# Substitutions in a minibinder against a dynein light chain

The target was a dynein light chain from Panagrolaimus davidi. Its site comprised strands (Trp, His, Ile and Tyr among their residues), an adjoining helix and surrounding loops.

Target sequence: MPKLYKLSEVRDGANAMSNGAKTQMSGEKFESAVRIIFEAIKIHSYPEEREWLEMCSRIRNEMKKLYPGSWHCIAYETKFYSIVESTSGDYMTVKLDDLYIELFRSH

Starting binder, 74 residues: ENRIYADLDAKVEIDGDNVYIIVPDLDAARILEKLLYFLKVPVKGVVKRGGKPAVVVDASKEVREKLKRIVPPN

This is the structural model for those sequences.
Amino acid sequence: MPKLYKLSEVRDGANAMSNGAKTQMSGEKFESAVRIIFEAIKIHSYPEEREWLEMCSRIRNEMKKLYPGSWHCIAYETKFYSIVESTSGDYMTVKLDDLYIELFRSH
Amino acid sequence: ENRIYADLDAKVEIDGDNVYIIVPDLDAARILEKLLYFLKVPVKGVVKRGGKPAVVVDASKEVREKLKRIVPPN
Repeated sequence: MPKLYKLSEVRDGANAMSNGAKTQMSGEKFESAVRIIFEAIKIHSYPEEREWLEMCSRIRNEMKKLYPGSWHCIAYETKFYSIVESTSGDYMTVKLDDLYIELFRSH
Repeated sequence: ENRIYADLDAKVEIDGDNVYIIVPDLDAARILEKLLYFLKVPVKGVVKRGGKPAVVVDASKEVREKLKRIVPPN
């Protein structure tokens, strides 16, 4: 069974610097993204194994419902540099042990 | 092994020896190129298709298997 995380742990992971990058969302948008990521991990990690692509798709789709635009989600376990550079304030990076999630809206 | 998955709102069109991975904008295309590099999928180029950028890769079985990490199943 893949590890699950509390909402507070997801929020803490989103506030941490990860691979040289830092979340640029704030306020209500930040909290909504944290909640969406929390629920997506919960939905797509139970009971057997993590459904990685489905998790990414849920995060993207739920964000789009609240904030229209082109949202994208990347999830990985391998340590490497952040894939996303230079965003316009619609960027979140979350580190949860060895799970990394990057979420952003393109211009 | 690199475990990386992404939903970039991509659509796939196969035409001859090429797979066209169509994304909403150039930011997504730039990210897709980086992902394909990490998956060891050579990029043939980036073209415009249906008014959107499309990253072009080989239509081989090996490449299509790797693309399952970044294109949701139908």

The binder's first strand paired with the target backbone at Cys73 and Ala75, while its first helix lay against target Phe80, Ile83, Val84 and Phe104. Each round made substitutions in the parent, the best binder up to that point, and was compared with it. All structures, gains, losses and ties described here were computational estimates rather than measurements.

## Round 1: proline in place of Asp9

The variant was predicted to fall far behind the parent, which was retained. Asp9, in the loop after the binder's first strand, had formed a salt bridge with target Arg60. Proline removes the charge and constrains the backbone, either of which might explain why no reliable complex emerged.

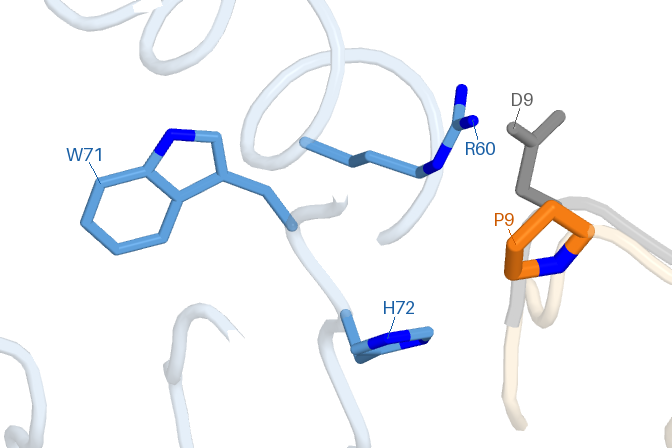
Proline in place of Asp9 near target Arg60, Trp71 and His72, with the old side chain gray, the new orange and target residues blue. In every panel, a dashed line is a polar contact in that particular model; the description keeps to bonds found in a majority of the models.

## Round 2: threonine in place of Ile4, alanine of Leu8, asparagine of Asp25 and phenylalanine of Arg69

The model suggested that this set severely hindered recognition, and it was discarded. Ile4 had packed against target Ile74, Tyr76 and Phe80, and Leu8 against target His72. Smaller side chains plausibly weakened that packing, but without a dependable pose, the effects of the four substitutions could not be separated.

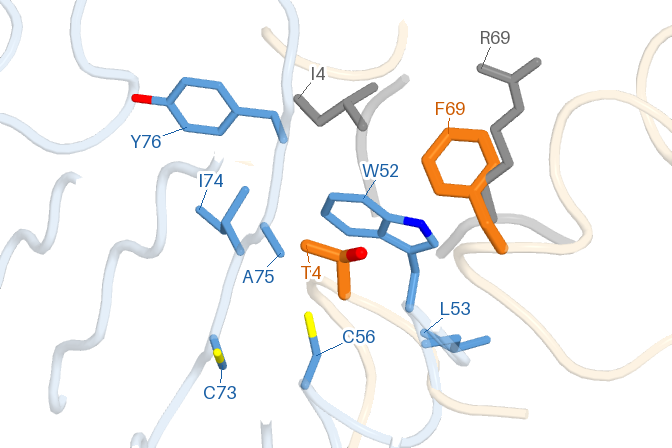
Thr4 and Phe69, laid onto the parent's pose, near target Trp52, Leu53, Ile74 and Tyr76.

## Round 3: tyrosine in place of Asn2, asparagine of Ala6 and glutamine of Leu8

Much poorer binding was predicted, so the parent stood. Asn2 had hydrogen-bonded to target Thr78, while Ala6 and Leu8 had rested on target Ile74 and His72. Polar amides may have suited those packing positions badly, although the variant could not be placed with confidence.

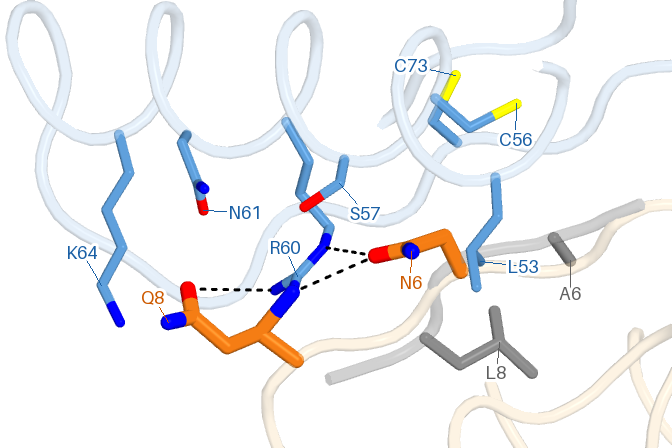
Asn6 and Gln8 with target Cys56, Arg60 and Cys73.

## Round 4: arginine in place of Tyr5, asparagine of Asp7 and methionine of Phe38

Predicted affinity was lower than the parent's, and the set was dropped. On the binder's strand, Tyr5 had covered target Trp52 and Leu53, and Asp7 had paired with target Arg60; on its helix, Phe38 had met target Phe80. Added positive charge near that arginine may have been unfavorable, but no trustworthy pose was available to check.

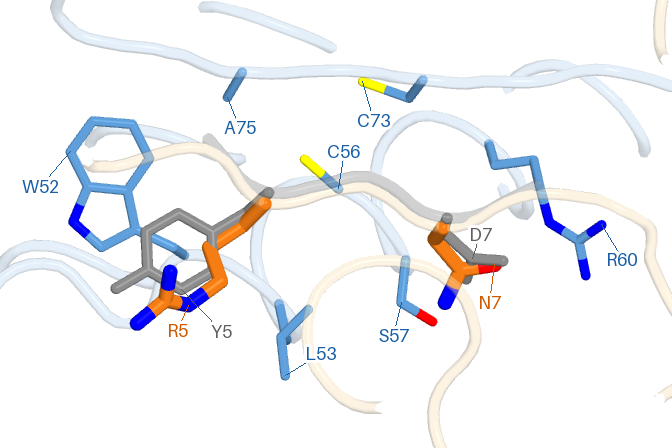
Asn7 and Arg5 with target Trp52, Leu53, Ser57 and Arg60.

## Round 5: proline in place of Asn2, alanine of Pro24 and leucine of Phe38

This variant came out ahead in the prediction and became the parent. Pro2 gave up the hydrogen bond to target Thr78, Ala24 only grazed target His72, and Leu38 packed against target Ile83 instead of Phe80. Leucine may have fitted that nonpolar patch better, but the gain belonged to all three together.

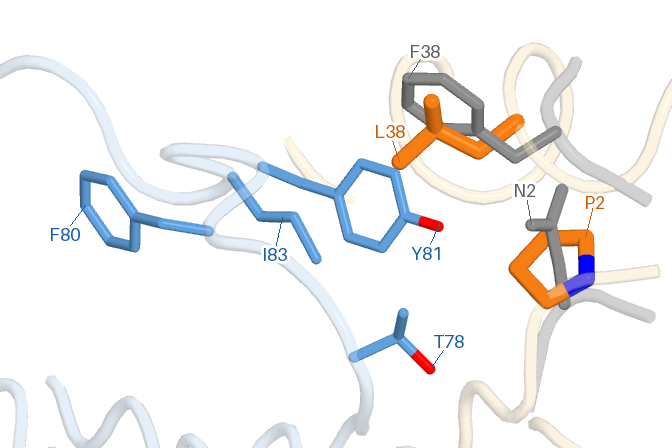
Leu38 and Pro2 with target Thr78, Phe80, Tyr81 and Ile83.

## Round 6: lysine in place of Arg3, methionine of Tyr5 and glutamine of Asp7

The model suggested little effect on recognition, and the parent remained. Lys3 and Gln7 lacked the former salt bridges to target Glu77 and Arg60, while Met5 packed against target Trp52 and Leu53. All three kept their backbone hydrogen bonds, and binder Asp9 gained a bond to target Ser70, which perhaps offset the losses.

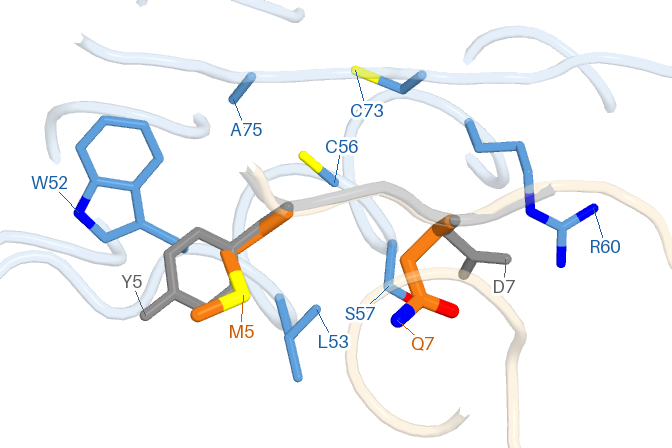
Gln7 and Met5 with target Trp52, Leu53, Cys56 and Ser57.

## Round 7: asparagine in place of Asp25, lysine of Arg30 and arginine of Pro72

Predicted binding was poorer, and none was kept. Asn25 preserved the contacts with target Ser106 and His107, Lys30 lost only a glancing contact, and binder Arg72 added a hydrogen bond to target Ser57. The contacts did not explain the decline.

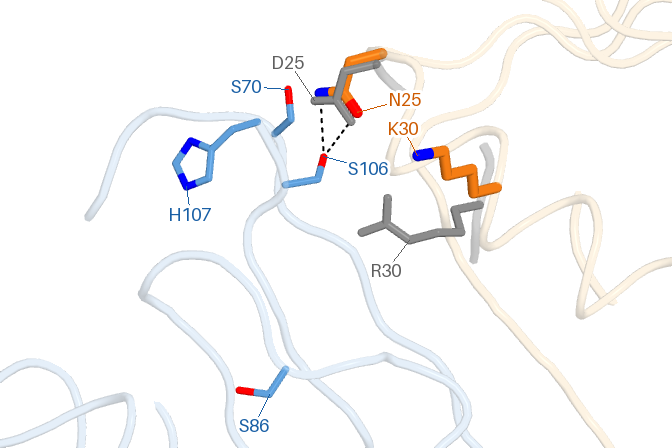
Asn25 and Lys30 with target Ser70, Ser86, Ser106 and His107.

## Round 8: lysine in place of Arg3, threonine of Ile31 and lysine of Leu38

Predicted affinity was similar to that of the parent, which stayed. Lys3 maintained the salt bridge to target Glu77. In the binder's helix, Thr31 exchanged packing against target Val84 for a hydrogen bond to the target's Glu85 backbone. Lys38 lay against target Phe80 and Ile83, presumably through its hydrocarbon stem.

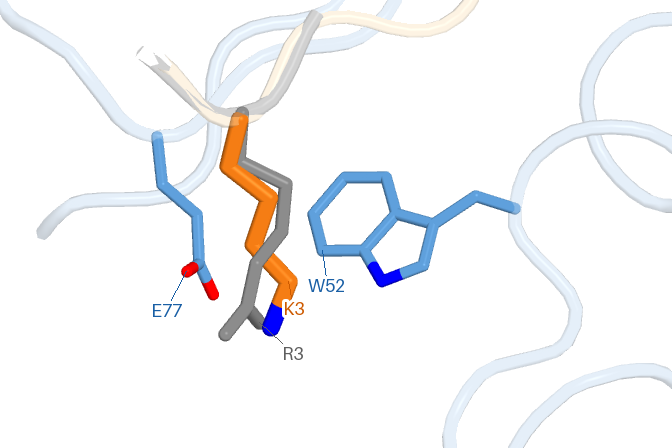
Lysine in place of Arg3 beside target Trp52 and Glu77.

## Round 9: lysine in place of Arg3

Alone, this substitution was predicted to finish level with the parent and was not adopted. Like arginine, lysine packed against target Trp52 and held target Glu77 through both backbone and charge. Either long, positive side chain seemed adequate.

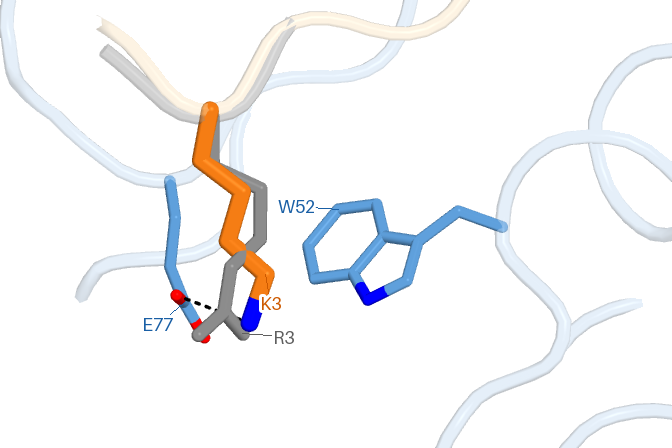
Lys3 with target Trp52 and Glu77.

## Round 10: isoleucine in place of Leu8

The model suggested greatly enhanced recognition, and this variant became the parent. Ile8 still packed against target His72, but the backbone hydrogen bond to that histidine passed to binder Asp9, which also bonded to target Ser70. Isoleucine branches closer to the backbone and favors extended conformations, so it may have settled the loop leaving the strand.

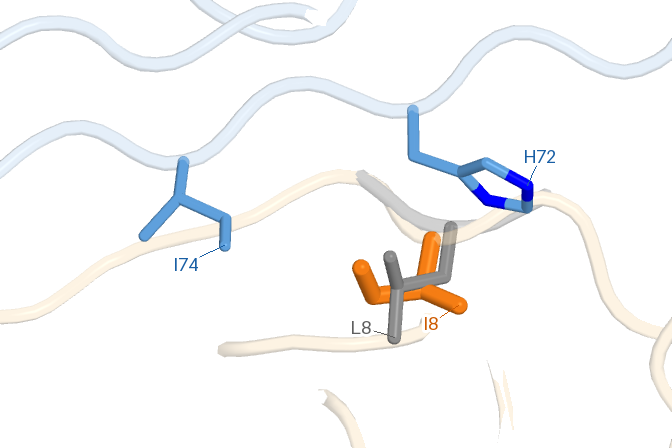
Isoleucine in place of Leu8 beside target His72 and Ile74.

## Round 11: tryptophan in place of Lys68

Predicted binding was essentially unchanged, and the lysine stayed. From the binder's second helix, both side chains merely brushed target Leu53, so the large ring apparently found little surface to cover.

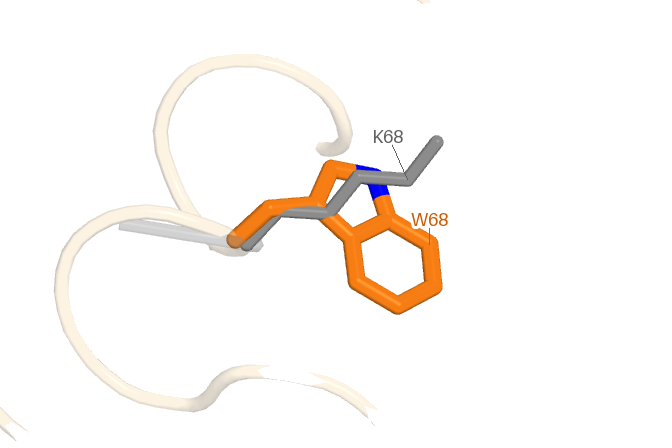
Tryptophan in place of Lys68, with no target residue close enough to be drawn.

## Round 12: phenylalanine in place of Tyr5, proline of Ala24 and glycine of Ala28

Predicted affinity was lower, and the parent was kept. Phe5 preserved the tyrosine's contacts, and positions 24 and 28 remained marginal to the interface, but binder Asp9 stopped packing against target Arg60. Glycine may also have loosened the first helix, though its effect was not isolated.

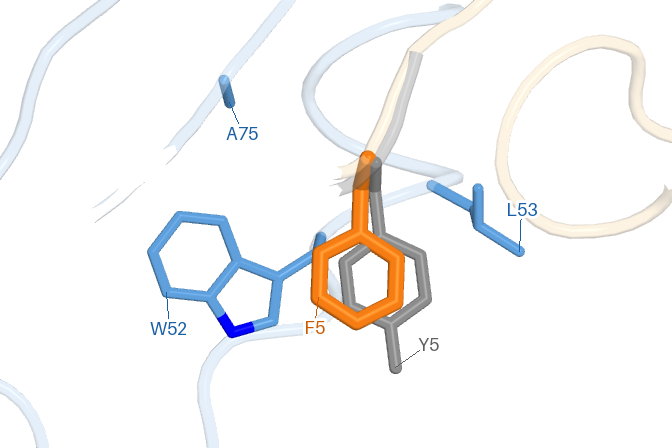
Phenylalanine in place of Tyr5 beside target Trp52, Leu53 and Ala75.

## Round 13: valine in place of Leu38

The variant was predicted to match the parent and was set aside. Leu38 had no persistent target contact in this parent, whereas Val38 reached target Phe80. That the new packing brought no clear benefit suggested a tolerant position.

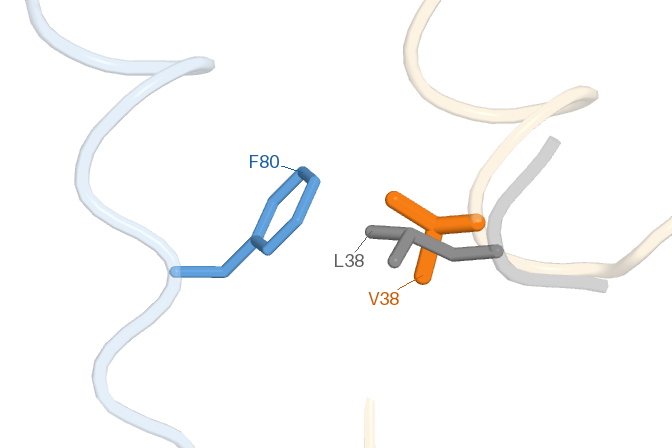
Valine in place of Leu38 beside target Phe80.

## Round 14: histidine in place of Tyr5, serine of Asp7, glutamine of Ala28 and lysine of Leu38

The model suggested that recognition was badly impaired, and the parent stood. His5 left target Leu53 and hydrogen-bonded to target Glu77, while Ser7 traded the salt bridge to target Arg60 for hydrogen bonds. Gln28 bonded to target Ser70, His72 and Ser106, and Lys38 met target Ile83. Binder Arg3 and Asp9 also lost packing. The new polar contacts, which cost energy to strip of water, apparently failed to compensate.

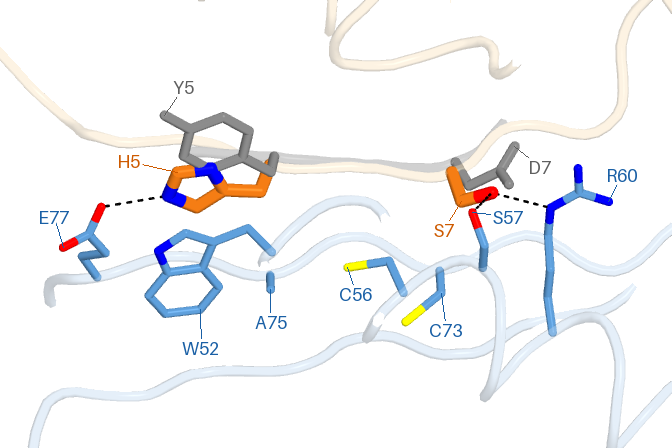
Ser7 and His5 with target Trp52, Ser57, Arg60 and Glu77.

## Round 15: valine in place of Ala6, leucine of Ile8 and isoleucine of Arg69

Far poorer binding was predicted, and the set was rejected. Leu8 undid the gain of round 10, yet earlier leucine designs had yielded a credible complex and this one did not. Valine may have crowded the spot where Ala6 met target Ile74, although replacing the peripheral Arg69 could also have mattered.

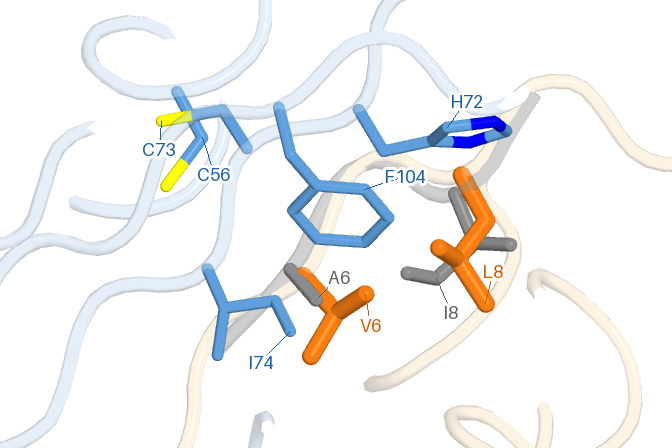
Val6 and Leu8 with target His72, Ile74 and Phe104.

## Round 16: lysine in place of Arg3, alanine of Leu36, aspartate of Ser60 and arginine of Lys68

Predicted affinity was higher, and all four were adopted. Lys3 formed a salt bridge with target Glu77 that this parent's arginine lacked, although lysine alone had been neutral in round 9. Binder Ala36 and Asp60 made no lasting target contact, and Arg68 only skimmed target Leu53. Elsewhere, binder Asp25, Asp27 and Lys34 gained contacts with target His107, Thr87 and Ile83, respectively, suggesting a subtle reseating that no single substitution could be credited with.

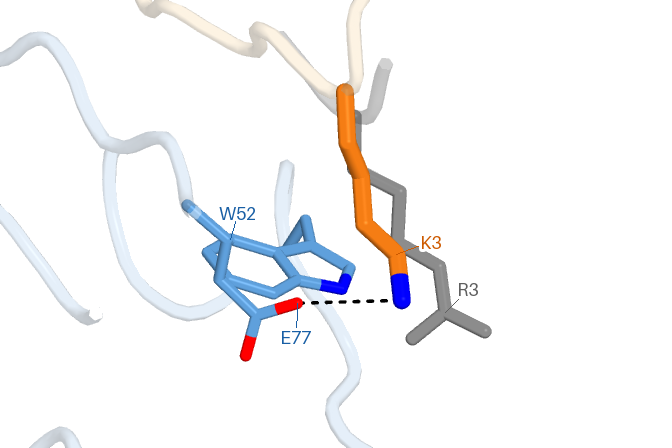
Lysine in place of Arg3 with target Trp52 and Glu77.

## The resulting design

The best design carried Pro2, Ala24 and Leu38 from round 5, Ile8 from round 10, and Lys3, Ala36, Asp60 and Arg68 from round 16. It was predicted to bind far better than the starting binder, through a confidently modelled interface.

Final sequence: EPKIYADIDAKVEIDGDNVYIIVADLDAARILEKLAYLLKVPVKGVVKRGGKPAVVVDADKEVREKLRRIVPPN

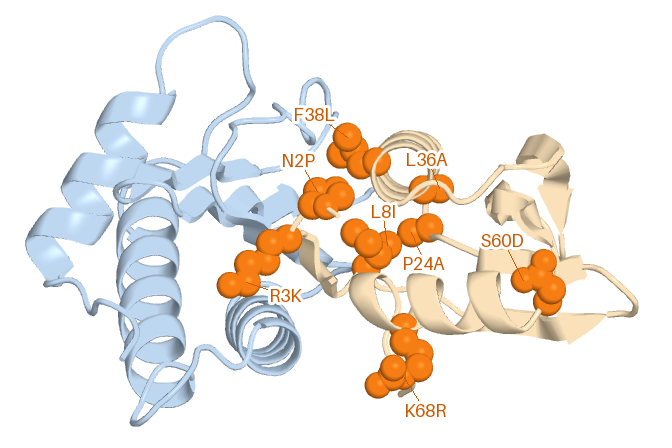
The final complex, with the target pale blue, the binder pale orange and side chains that differ from the start as orange spheres.

## What the predictions favored

The predictions favored an extended binder segment, residues 3 to 9, paired with the target backbone from His72 to Glu77. The clearest preference was for isoleucine over leucine at position 8, against target His72. The best design also had Ile4 against target Tyr76 and Tyr81, a large, mostly nonpolar residue at position 5 over target Trp52 and Leu53, and a small Ala6 against target Ile74. Charges complemented the target: lysine or arginine at position 3 for Glu77, and aspartates at 7 and 9 for Arg60, although Gln7 was tolerated in one combination.

The binder's helix supplied a second surface, with Ile31, Leu35 and the more permissive position 38 gathered around target Ile83. Binder Lys34 paired with target Glu85, and Asp25 bonded to target Ser106 and His107.

Proline at position 9 was strongly disfavored. Evidence from combined substitutions also cautioned against larger residues at 6, smaller or polar ones at 4 and 8, and arginine or histidine at 5. Extra hydrogen bonds or peripheral bulk did not by themselves promise better predicted binding.